Designing an antibody against the molybdopterin synthase sulfur carrier subunit

An arginine on a strand of the molybdopterin synthase sulfur carrier subunit offers a binder two things: a positive charge to pair with and a long side chain for aromatic rings to lie against. Our starting antibody Fv uses both. The structures here come from a prediction model, so every effect on binding is a presumably sensible guess and none is a measurement.

Target sequence: MRIEVLYFASLRDASGVEQESVEMPEGDASQLFDQLNARHGFALPRERLRVAVNSEFADWHRPLTDGDEVAFIPPVSGG

Starting antibody: VH: QVQLVQSGAEVKKPGASVKVSCKAFGYTFTSHFMHWVRQAPGQGLEWVGWILPGDGDTNYAQKFQGRVTMTRDTSISTAYMELSRLRSDDTAVYYCAREGEDNPGMAIWGQGTMVTVSS VL: DIQMTQSPSSVSASVGDRVTIACRASESIDSFLNWYQQRPGKAPQLLIYAASNLESGVPSRFSGSGSGTDFTLTINSLQPEDFATYYCQQTDSSYWTFGGGTKLEIK

Backbone model:
Amino acid sequence: MRIEVLYFASLRDASGVEQESVEMPEGDASQLFDQLNARHGFALPRERLRVAVNSEFADWHRPLTDGDEVAFIPPVSGG
Amino acid sequence: QVQLVQSGAEVKKPGASVKVSCKAFGYTFTSHFMHWVRQAPGQGLEWVGWILPGDGDTNYAQKFQGRVTMTRDTSISTAYMELSRLRSDDTAVYYCAREGEDNPGMAIWGQGTMVTVSS
Amino acid sequence: DIQMTQSPSSVSASVGDRVTIACRASESIDSFLNWYQQRPGKAPQLLIYAASNLESGVPSRFSGSGSGTDFTLTINSLQPEDFATYYCQQTDSSYWTFGGGTKLEIK
């Protein structure tokens, strides 16, 4: 499935982009974060972030669907 | 030293609103999530919601949607929680609490603000 | 919302005893669980975050364990200052919830 990911603050710095389209198997926001952290090497652990799916704050174990927009929100926004 | 100092006790009638303040000291106010938690007399803890002071984003417990508003004034490092259309079961101590440096736990708590709603 | 069920609701124990308090989530929360202590008339204090990590300054007689839905807080060798109410809390959901509390009383 294809997920649109939005990055803010230090996550944007680590990824080098504000947004990217990501291919992943069926899974949840936690699994998506793990994949992206392995790729980009984020400075913040998942525990310090909030996740939003389609502009609504969501559970980390919420199953994602094709076309979802996911944002990882650090405690210091806009950086 | 990191500290949260809340406004004083309030007595309100049903139907009124209350606005509680929480002033932060000793850290960068815009760098941590701030939570509000309440506790009715003799009862347990109840999460009201959080605010991210840097941009003003909020997330409220479903129970409080439409009645609670969390705001902040970053120039004075102060968070606010306003609860409207008060009823007697809103009588509680209201706490502000800051997340920890490396964890989502509420590591720093204000002293609490007693809000009494009575006719 | 994810419901958090604590048991027992109260427990009587003596100084030096070992006490275990249980917390169960209505659905899996991985290790997104915190424990708080609240002494009478005081604000809560964070004891444990992420199921098993002690907050800075918390005595080593406190420990947490569990993952998924079942969690425990253990207090080894109770001290007089440990008589308080203990709350678990999940942070997996966008809506955070506390357990109902466990009051630990001196026998």
């Amino acid at each position: 499935m294809r997920i649109e990911v939005l990055y803010f603050a230090s996550l944007r710095d680590a990824s080098g982009v504000e947004q990217e389209s990501v291919e992943m198997p069926e899974g949840d926001a936690s699994q998506l974060f793990d994949q992206l952290n392995a790729r980009h090497g984020f400075a913040l652990p998942r525990e310090r972030l909030r996740v939003a799916v389609n502009s609504e704050f969501a559970d980390w174990h919420r199953p994602l669907t094709d076309g979802d927009e996911v944002a990882f929100i650090p405690p210091v926004s806009g950086g | 030293q990191v500290q949260l100092v809340q406004s004083g006790a309030e007595v309100k009638k049903p139907g009124a609103s209350v606005k509680v303040s929480c002033k932060a000291f000793g850290y960068t106010f815009t760098s941590h999530f701030m939570h509000w938690v309440r506790q009715a007399p003799g009862q347990g803890l109840e999460w009201v919601g959080w605010i991210l002071p840097g941009d003003g984003d909020t997330n409220y417990a479903q129970k409080f949607q439409g009645r609670v508003t969390m705001t902040r004034d970053t120039s004075i490092s102060t968070a606010y929680m306003e609860l409207s259309r008060l009823r007697s079961d809103d009588t509680a101590v209201y706490y502000c609490a800051r997340e920890g440096e490396d964890n989502p736990g509420m590591a720093i708590w204000g002293q609490g603000t007693m809000v009494t709603v009575s006719s | 919302d994810i419901q958090m069920t604590q048991s027992p609701s109260s427990v009587s124990a003596s100084v030096g005893d070992r006490v275990t308090i249980a917390c169960r989530a209505s659905e899996s929360i991985d290790s997104f669980l915190n424990w708080y202590q609240q002494r009478p008339g005081k604000a809560p204090q964070l004891l444990i975050y992420a199921a098993s990590n002690l907050e800075s300054g918390v005595p080593s007689r406190f420990s947490g364990s569990g993952s998924g839905t079942d969690f425990t807080l253990t207090i080894n060798s109770l001290q007089p200052e440990d008589f308080a109410t203990y709350y678990c809390q999940q942070t997996d959901s966008s809506y955070w919830t506390f357990g109902g509390g466990t009051k630990l009383e001196i026998k």

HC and LC mark the antibody's heavy and light chains, each numbered sequentially. The arginine, target Arg50, forms a salt bridge with HC Glu99 and rests against HC Phe33, HC Trp50 and LC Trp96. Nearby, the HC loops reach target Phe57, Pro75 and Ser77, while the LC loops meet target Arg46, Asp59 and His61. Each step alters the best design so far, the incumbent, and is judged against it.

1. Glutamates in place of LC Phe32 and LC Asp92 are predicted to weaken binding greatly. The phenylalanine, in CDR-L1, lies against target Arg46 and Glu47, and the aspartate, in CDR-L3, hydrogen-bonds to target His61. The variant cannot be placed reliably, but trading a ring for an acid beside target Glu47 could cost packing and add repulsion.

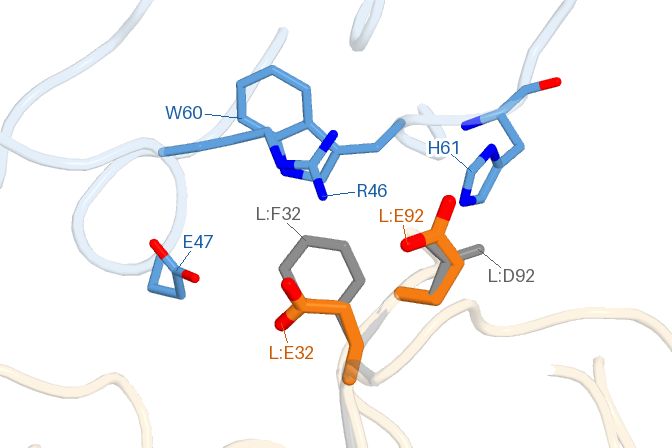
Glutamates in place of LC Phe32 and Asp92, overlaid on the earlier pose, with old side chains gray, new ones orange, and target Arg46, Glu47, Trp60 and His61 blue. In every panel, a dashed line is a polar contact in that particular model; the discussion ignores those that don't recur across predictions.

2. Glutamate in place of LC Asp92, on its own, comes out far behind in the prediction. The charge is the same, so the extra carbon may disturb the hydrogen bond to target His61 in this design. There is no dependable structure to check that against.

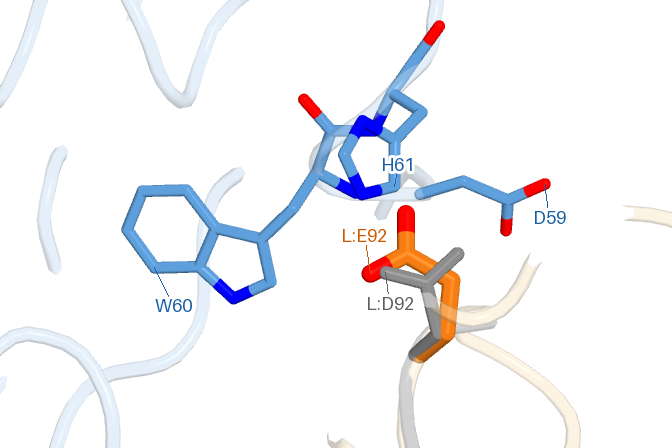
Glutamate in place of LC Asp92, overlaid on the earlier pose near target Asp59, Trp60 and His61.

3. With aspartate in place of HC Glu101 and tyrosine in place of LC Asp92, predicted binding is sharply reduced. HC Glu101, in CDR-H3, has a backbone hydrogen bond with target Arg48, and LC Asp92 bonds to target His61. A shorter acid or a bulky ring could upset these bonds, but the new contacts are uncertain and the effects cannot be separated.

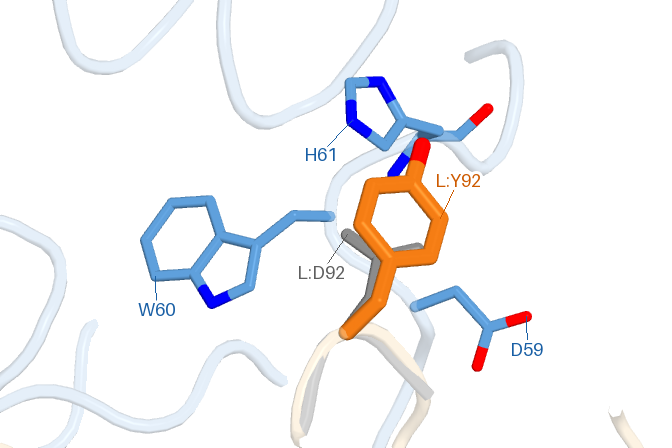
Tyrosine in place of LC Asp92, overlaid on the earlier pose near target Asp59, Trp60 and His61.

4. Aspartate in place of HC Ala107 and glycine in place of LC Asp30 are predicted to weaken binding severely. The alanine has no lasting contact, whereas LC Asp30 forms a salt bridge with target Arg46 and both touches and hydrogen-bonds to target His61. No clear pose emerges. Glycine cannot supply those side-chain interactions, though the new CDR-H3 charge may also matter.

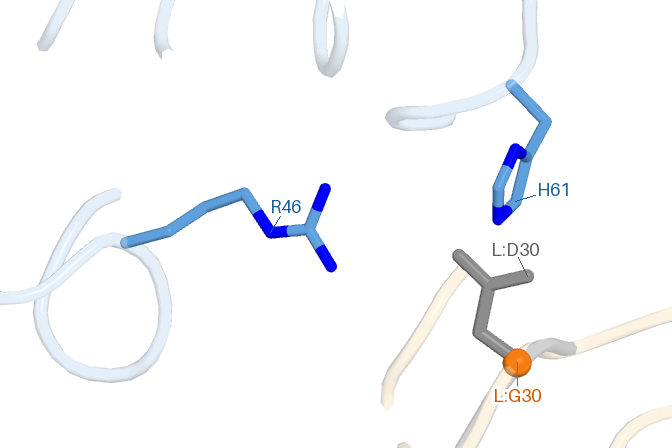
Glycine in place of LC Asp30, overlaid on the earlier pose beside target Arg46 and His61.

5. Aspartate in place of HC Ser31 reduces predicted binding. This CDR-H1 serine only grazes target Arg48, Pro75 and Val76. A charge may be unwelcome beside the nonpolar proline and valine, although the variant's placement is too uncertain to tell.

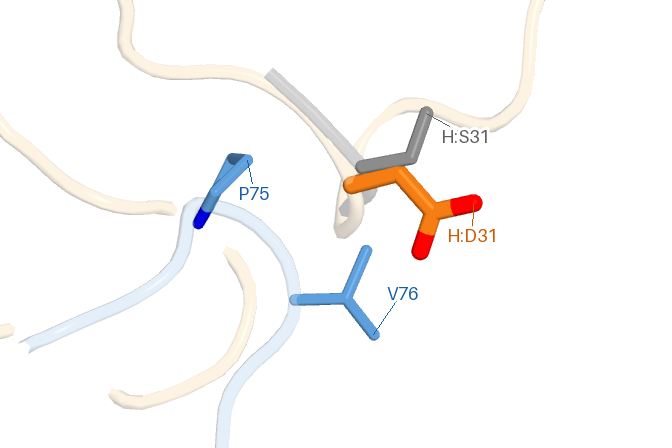
Aspartate in place of HC Ser31, overlaid on the earlier pose beside target Pro75 and Val76.

6. Threonine in place of HC Phe33, with tyrosine in place of LC Phe32, falls far behind in the prediction. The HC ring covers target Arg50, Pro74 and Pro75, a surface threonine is probably too small to span. The tyrosine adds a hydroxyl near target Arg46 and Glu47. The complex is poorly defined, and either swap could be responsible.

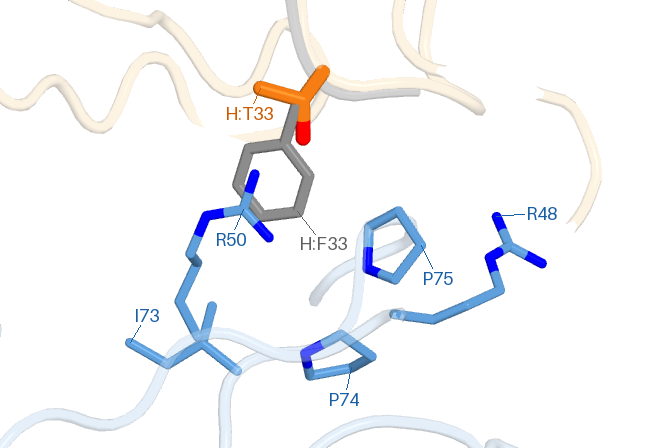
Threonine in place of HC Phe33, overlaid on the earlier pose among target Arg48, Arg50, Ile73, Pro74 and Pro75.

7. Phenylalanine in place of HC Gly54 is predicted to weaken binding. The glycine makes no consistent target contact, and the variant has no trustworthy pose. Glycine allows backbone shapes that other residues resist, which CDR-H2 may need here.

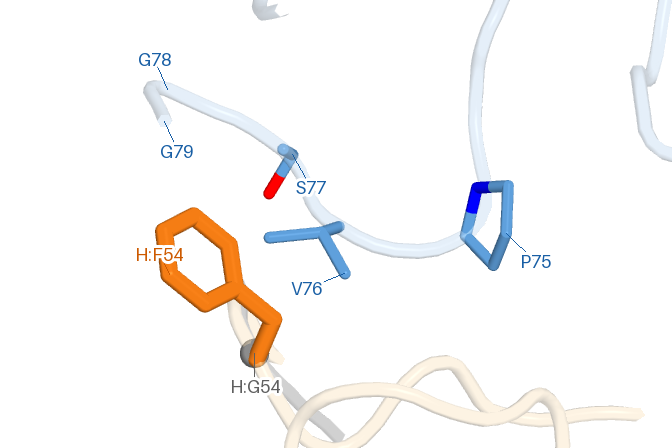
Phenylalanine in place of HC Gly54, overlaid on the earlier pose near target Pro75 through Gly79.

8. With leucine in place of HC Gly54 and alanine in place of HC Pro104, predicted binding is greatly reduced. The proline sits against target Glu47, and the new contacts cannot be read with confidence. Both swaps remove residues with unusual backbone preferences, so altered loop shapes are a plausible cause.

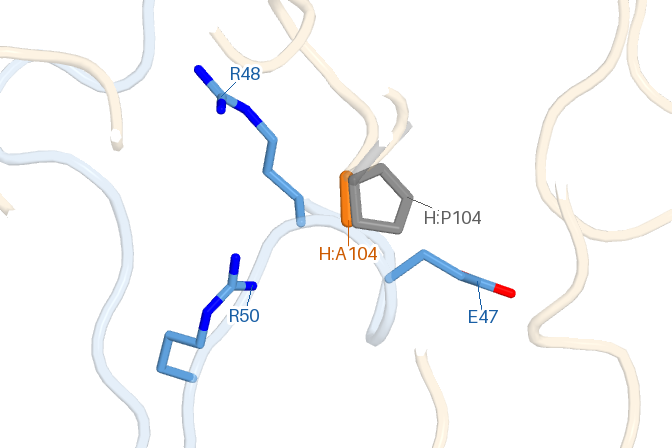
Alanine in place of HC Pro104, with target Glu47, Arg48 and Arg50.

9. Phenylalanine in place of HC Asp57 is predicted to strengthen binding. The CDR-H2 aspartate only brushes target Phe57, which happens to share its number, while the new ring packs against both that residue and target Ile73. A nonpolar side chain likely suits this greasy patch better than an acid that prefers water. LC Ser94 also gains a hydrogen bond to target Asp59. This variant becomes the incumbent.

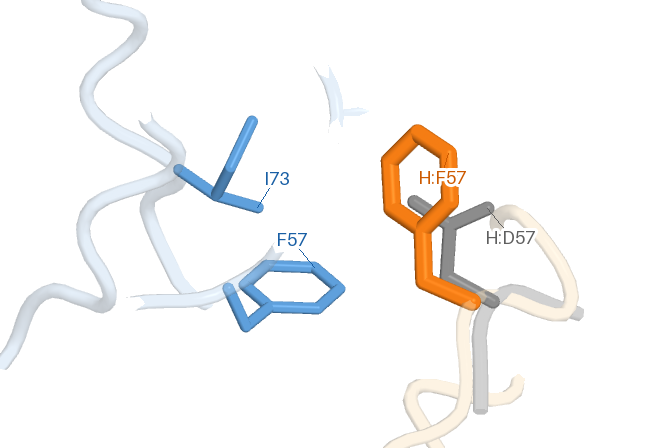
Phenylalanine in place of HC Asp57, with target Phe57 and Ile73.

10. Phenylalanine in place of HC Gly54 and glutamate in place of LC Asp92 leave predicted binding about unchanged. The ring gains contact with target Val76 and Ser77. In the incumbent, LC Asp92 pairs with target Arg46 and hydrogen-bonds to target His61. Glutamate instead packs against target Trp60 and His61 and bonds to their backbone, while nearing the like charge of target Asp59. Gains and costs may cancel, and neither swap is kept.

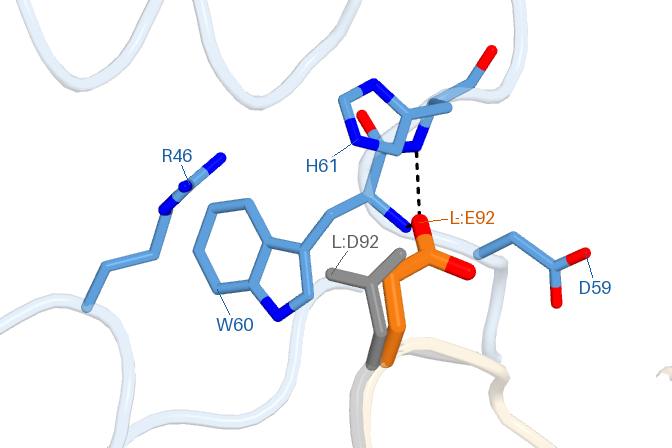
Glutamate in place of LC Asp92, with target Arg46, Asp59, Trp60 and His61.

11. Alanine in place of HC Pro104 and valine in place of LC Tyr95 come out roughly level in the prediction. Alanine preserves the packing against target Glu47 and adds a backbone hydrogen bond to it. Valine skims target Asp59, where tyrosine has no regular contact. The proline seems replaceable in this setting, but the incumbent stays.

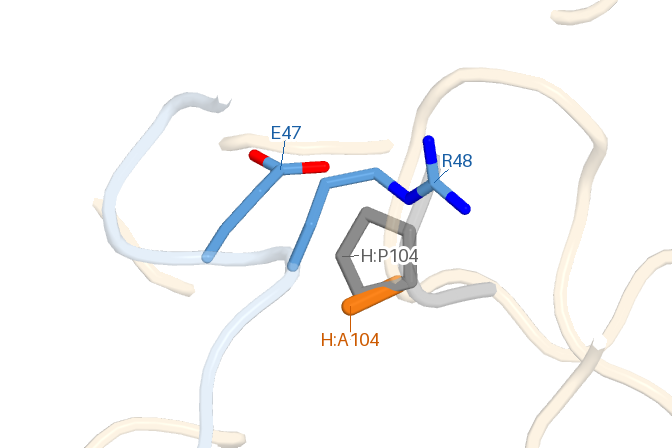
Alanine in place of HC Pro104, with target Glu47 and Arg48.

12. Tyrosine in place of HC Asn103 reduces predicted binding. A glancing contact with target Arg48 becomes one with target Glu47. Elsewhere, HC Phe33 loses target Pro74, LC Trp96 loses target Arg50, and LC Asp30 loses its salt bridge to target Arg46. The larger CDR-H3 side chain appears to unsettle the interface while adding little itself.

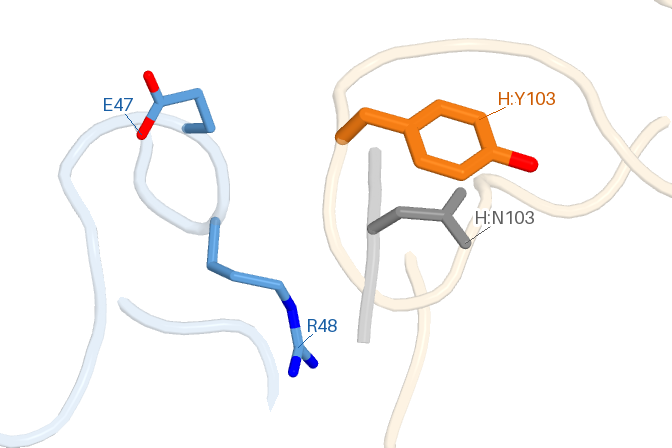
Tyrosine in place of HC Asn103, with target Glu47 and Arg48.

13. With glutamate in place of LC Asp92 and valine in place of LC Tyr95, predicted binding is improved, and both swaps join the incumbent. Glutamate again gives up the salt bridge to target Arg46 for packing and backbone hydrogen bonds at target Trp60 and His61, despite target Asp59 nearby. Neither residue at LC position 95 holds a steady contact. Since glutamate alone fares badly in step 2, its longer reach may pay only alongside the valine or HC Phe57, so the credit stays with the pair.

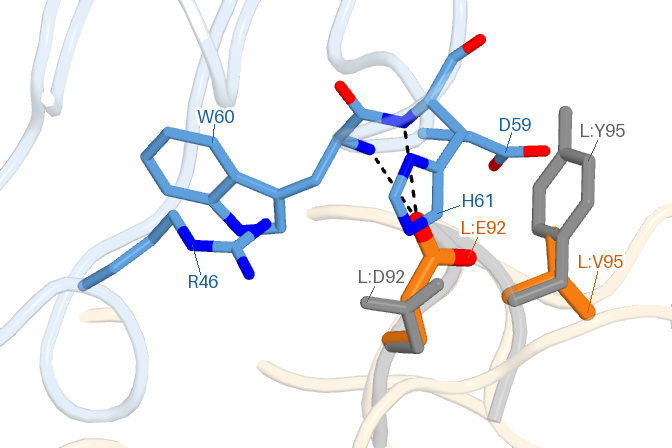
Glutamate in place of LC Asp92 and valine in place of LC Tyr95, with target Arg46, Asp59, Trp60 and His61.

14. Leucine in place of HC Asp55 and serine in place of LC Phe32 come out behind in the prediction. Leucine loses the hydrogen bond to target Ser77, merely brushing it and Gly78, and serine gives up the ring's contact with target Arg46 and Glu47. LC Glu92 also trades its bonds to the target backbone for another hydrogen bond to target His61. Any of these changes could contribute.

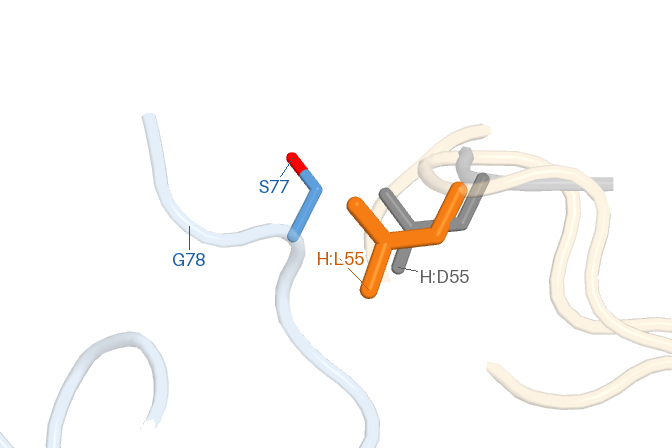
Leucine in place of HC Asp55, with target Ser77 and Gly78.

15. Isoleucine in place of HC Trp50 and threonine in place of HC Asn59 are predicted to weaken binding greatly. Isoleucine still meets target Phe57 but no longer reaches target Arg50, and threonine retains little of the asparagine's contact with target Phe57. HC Phe33 shifts from target Pro74 toward Phe57 and Ile73, while HC Leu52 loses target Pro75 and HC Phe57 loses target Ile73. The smaller side chains seem to let the whole patch slip.

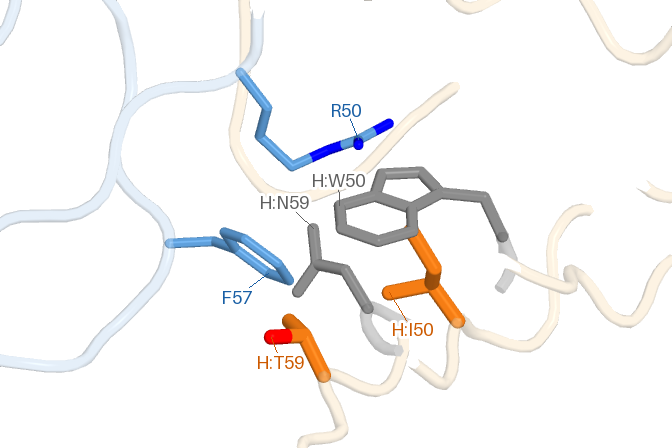
Isoleucine in place of HC Trp50 and threonine in place of HC Asn59, with target Arg50 and Phe57.

16. Phenylalanine in place of HC Gly54, made alone on the current incumbent, reduces predicted binding. The ring lies against target Val76, Ser77 and Gly78, which glycine does not engage, so the contacts do not explain the loss. Loop strain would fit this result and steps 7 and 8, and the accompanying swap could have masked it in step 10.

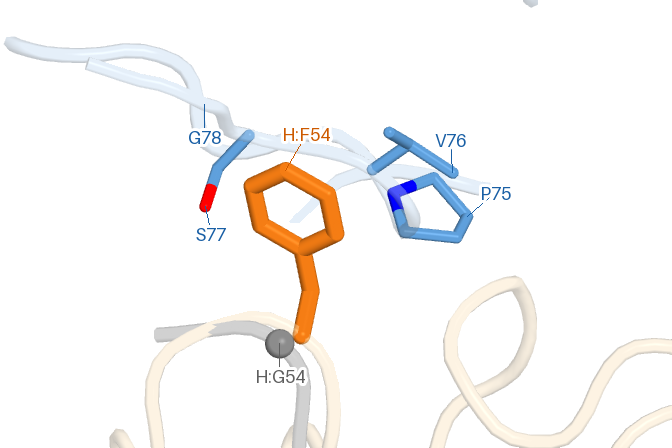
Phenylalanine in place of HC Gly54, with target Pro75, Val76, Ser77 and Gly78.

The best design is the incumbent from step 13, carrying HC Phe57, LC Glu92 and LC Val95. It comes out far ahead of the start in the prediction, with moderate confidence in its modelled interface.

Final antibody: VH: QVQLVQSGAEVKKPGASVKVSCKAFGYTFTSHFMHWVRQAPGQGLEWVGWILPGDGFTNYAQKFQGRVTMTRDTSISTAYMELSRLRSDDTAVYYCAREGEDNPGMAIWGQGTMVTVSS VL: DIQMTQSPSSVSASVGDRVTIACRASESIDSFLNWYQQRPGKAPQLLIYAASNLESGVPSRFSGSGSGTDFTLTINSLQPEDFATYYCQQTESSVWTFGGGTKLEIK

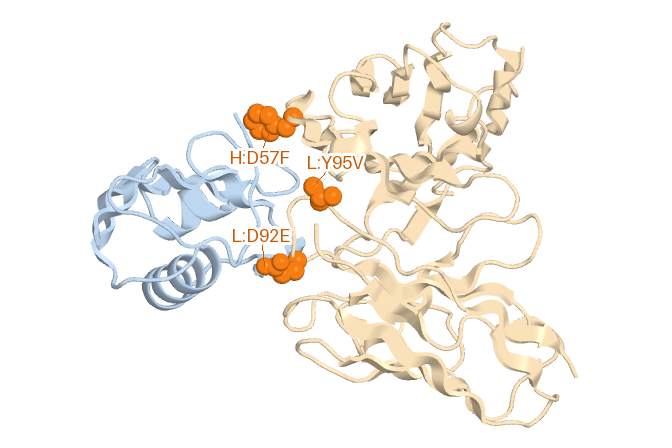
The whole final complex, with the target pale blue, the antibody pale orange and the side chains that differ from the start as orange spheres.

What does this target want from a binder? The predictions favor an acid and large aromatic rings around target Arg50, supplied by HC Glu99, HC Phe33, HC Trp50 and LC Trp96, though none is tested alone. The clearest single lesson is to cover target Phe57 and Ile73 with a nonpolar ring at HC position 57.

On the polar side, they favor an acid at LC position 30 for target Arg46 and His61, and phenylalanine at LC position 32 against target Arg46 and Glu47. LC Glu92 reaches the backbone of target Trp60 and His61, but comes out ahead only in company with LC Val95 and HC Phe57. Small hydrogen-bonding residues complete the interface: LC Ser93 and Ser94 for target Asp59, and HC Asp55 for target Ser77.

The predictions argue against bulk at HC Gly54 or HC Asn103, an acid at HC Ser31, and combinations that shrink the interface's aromatic residues.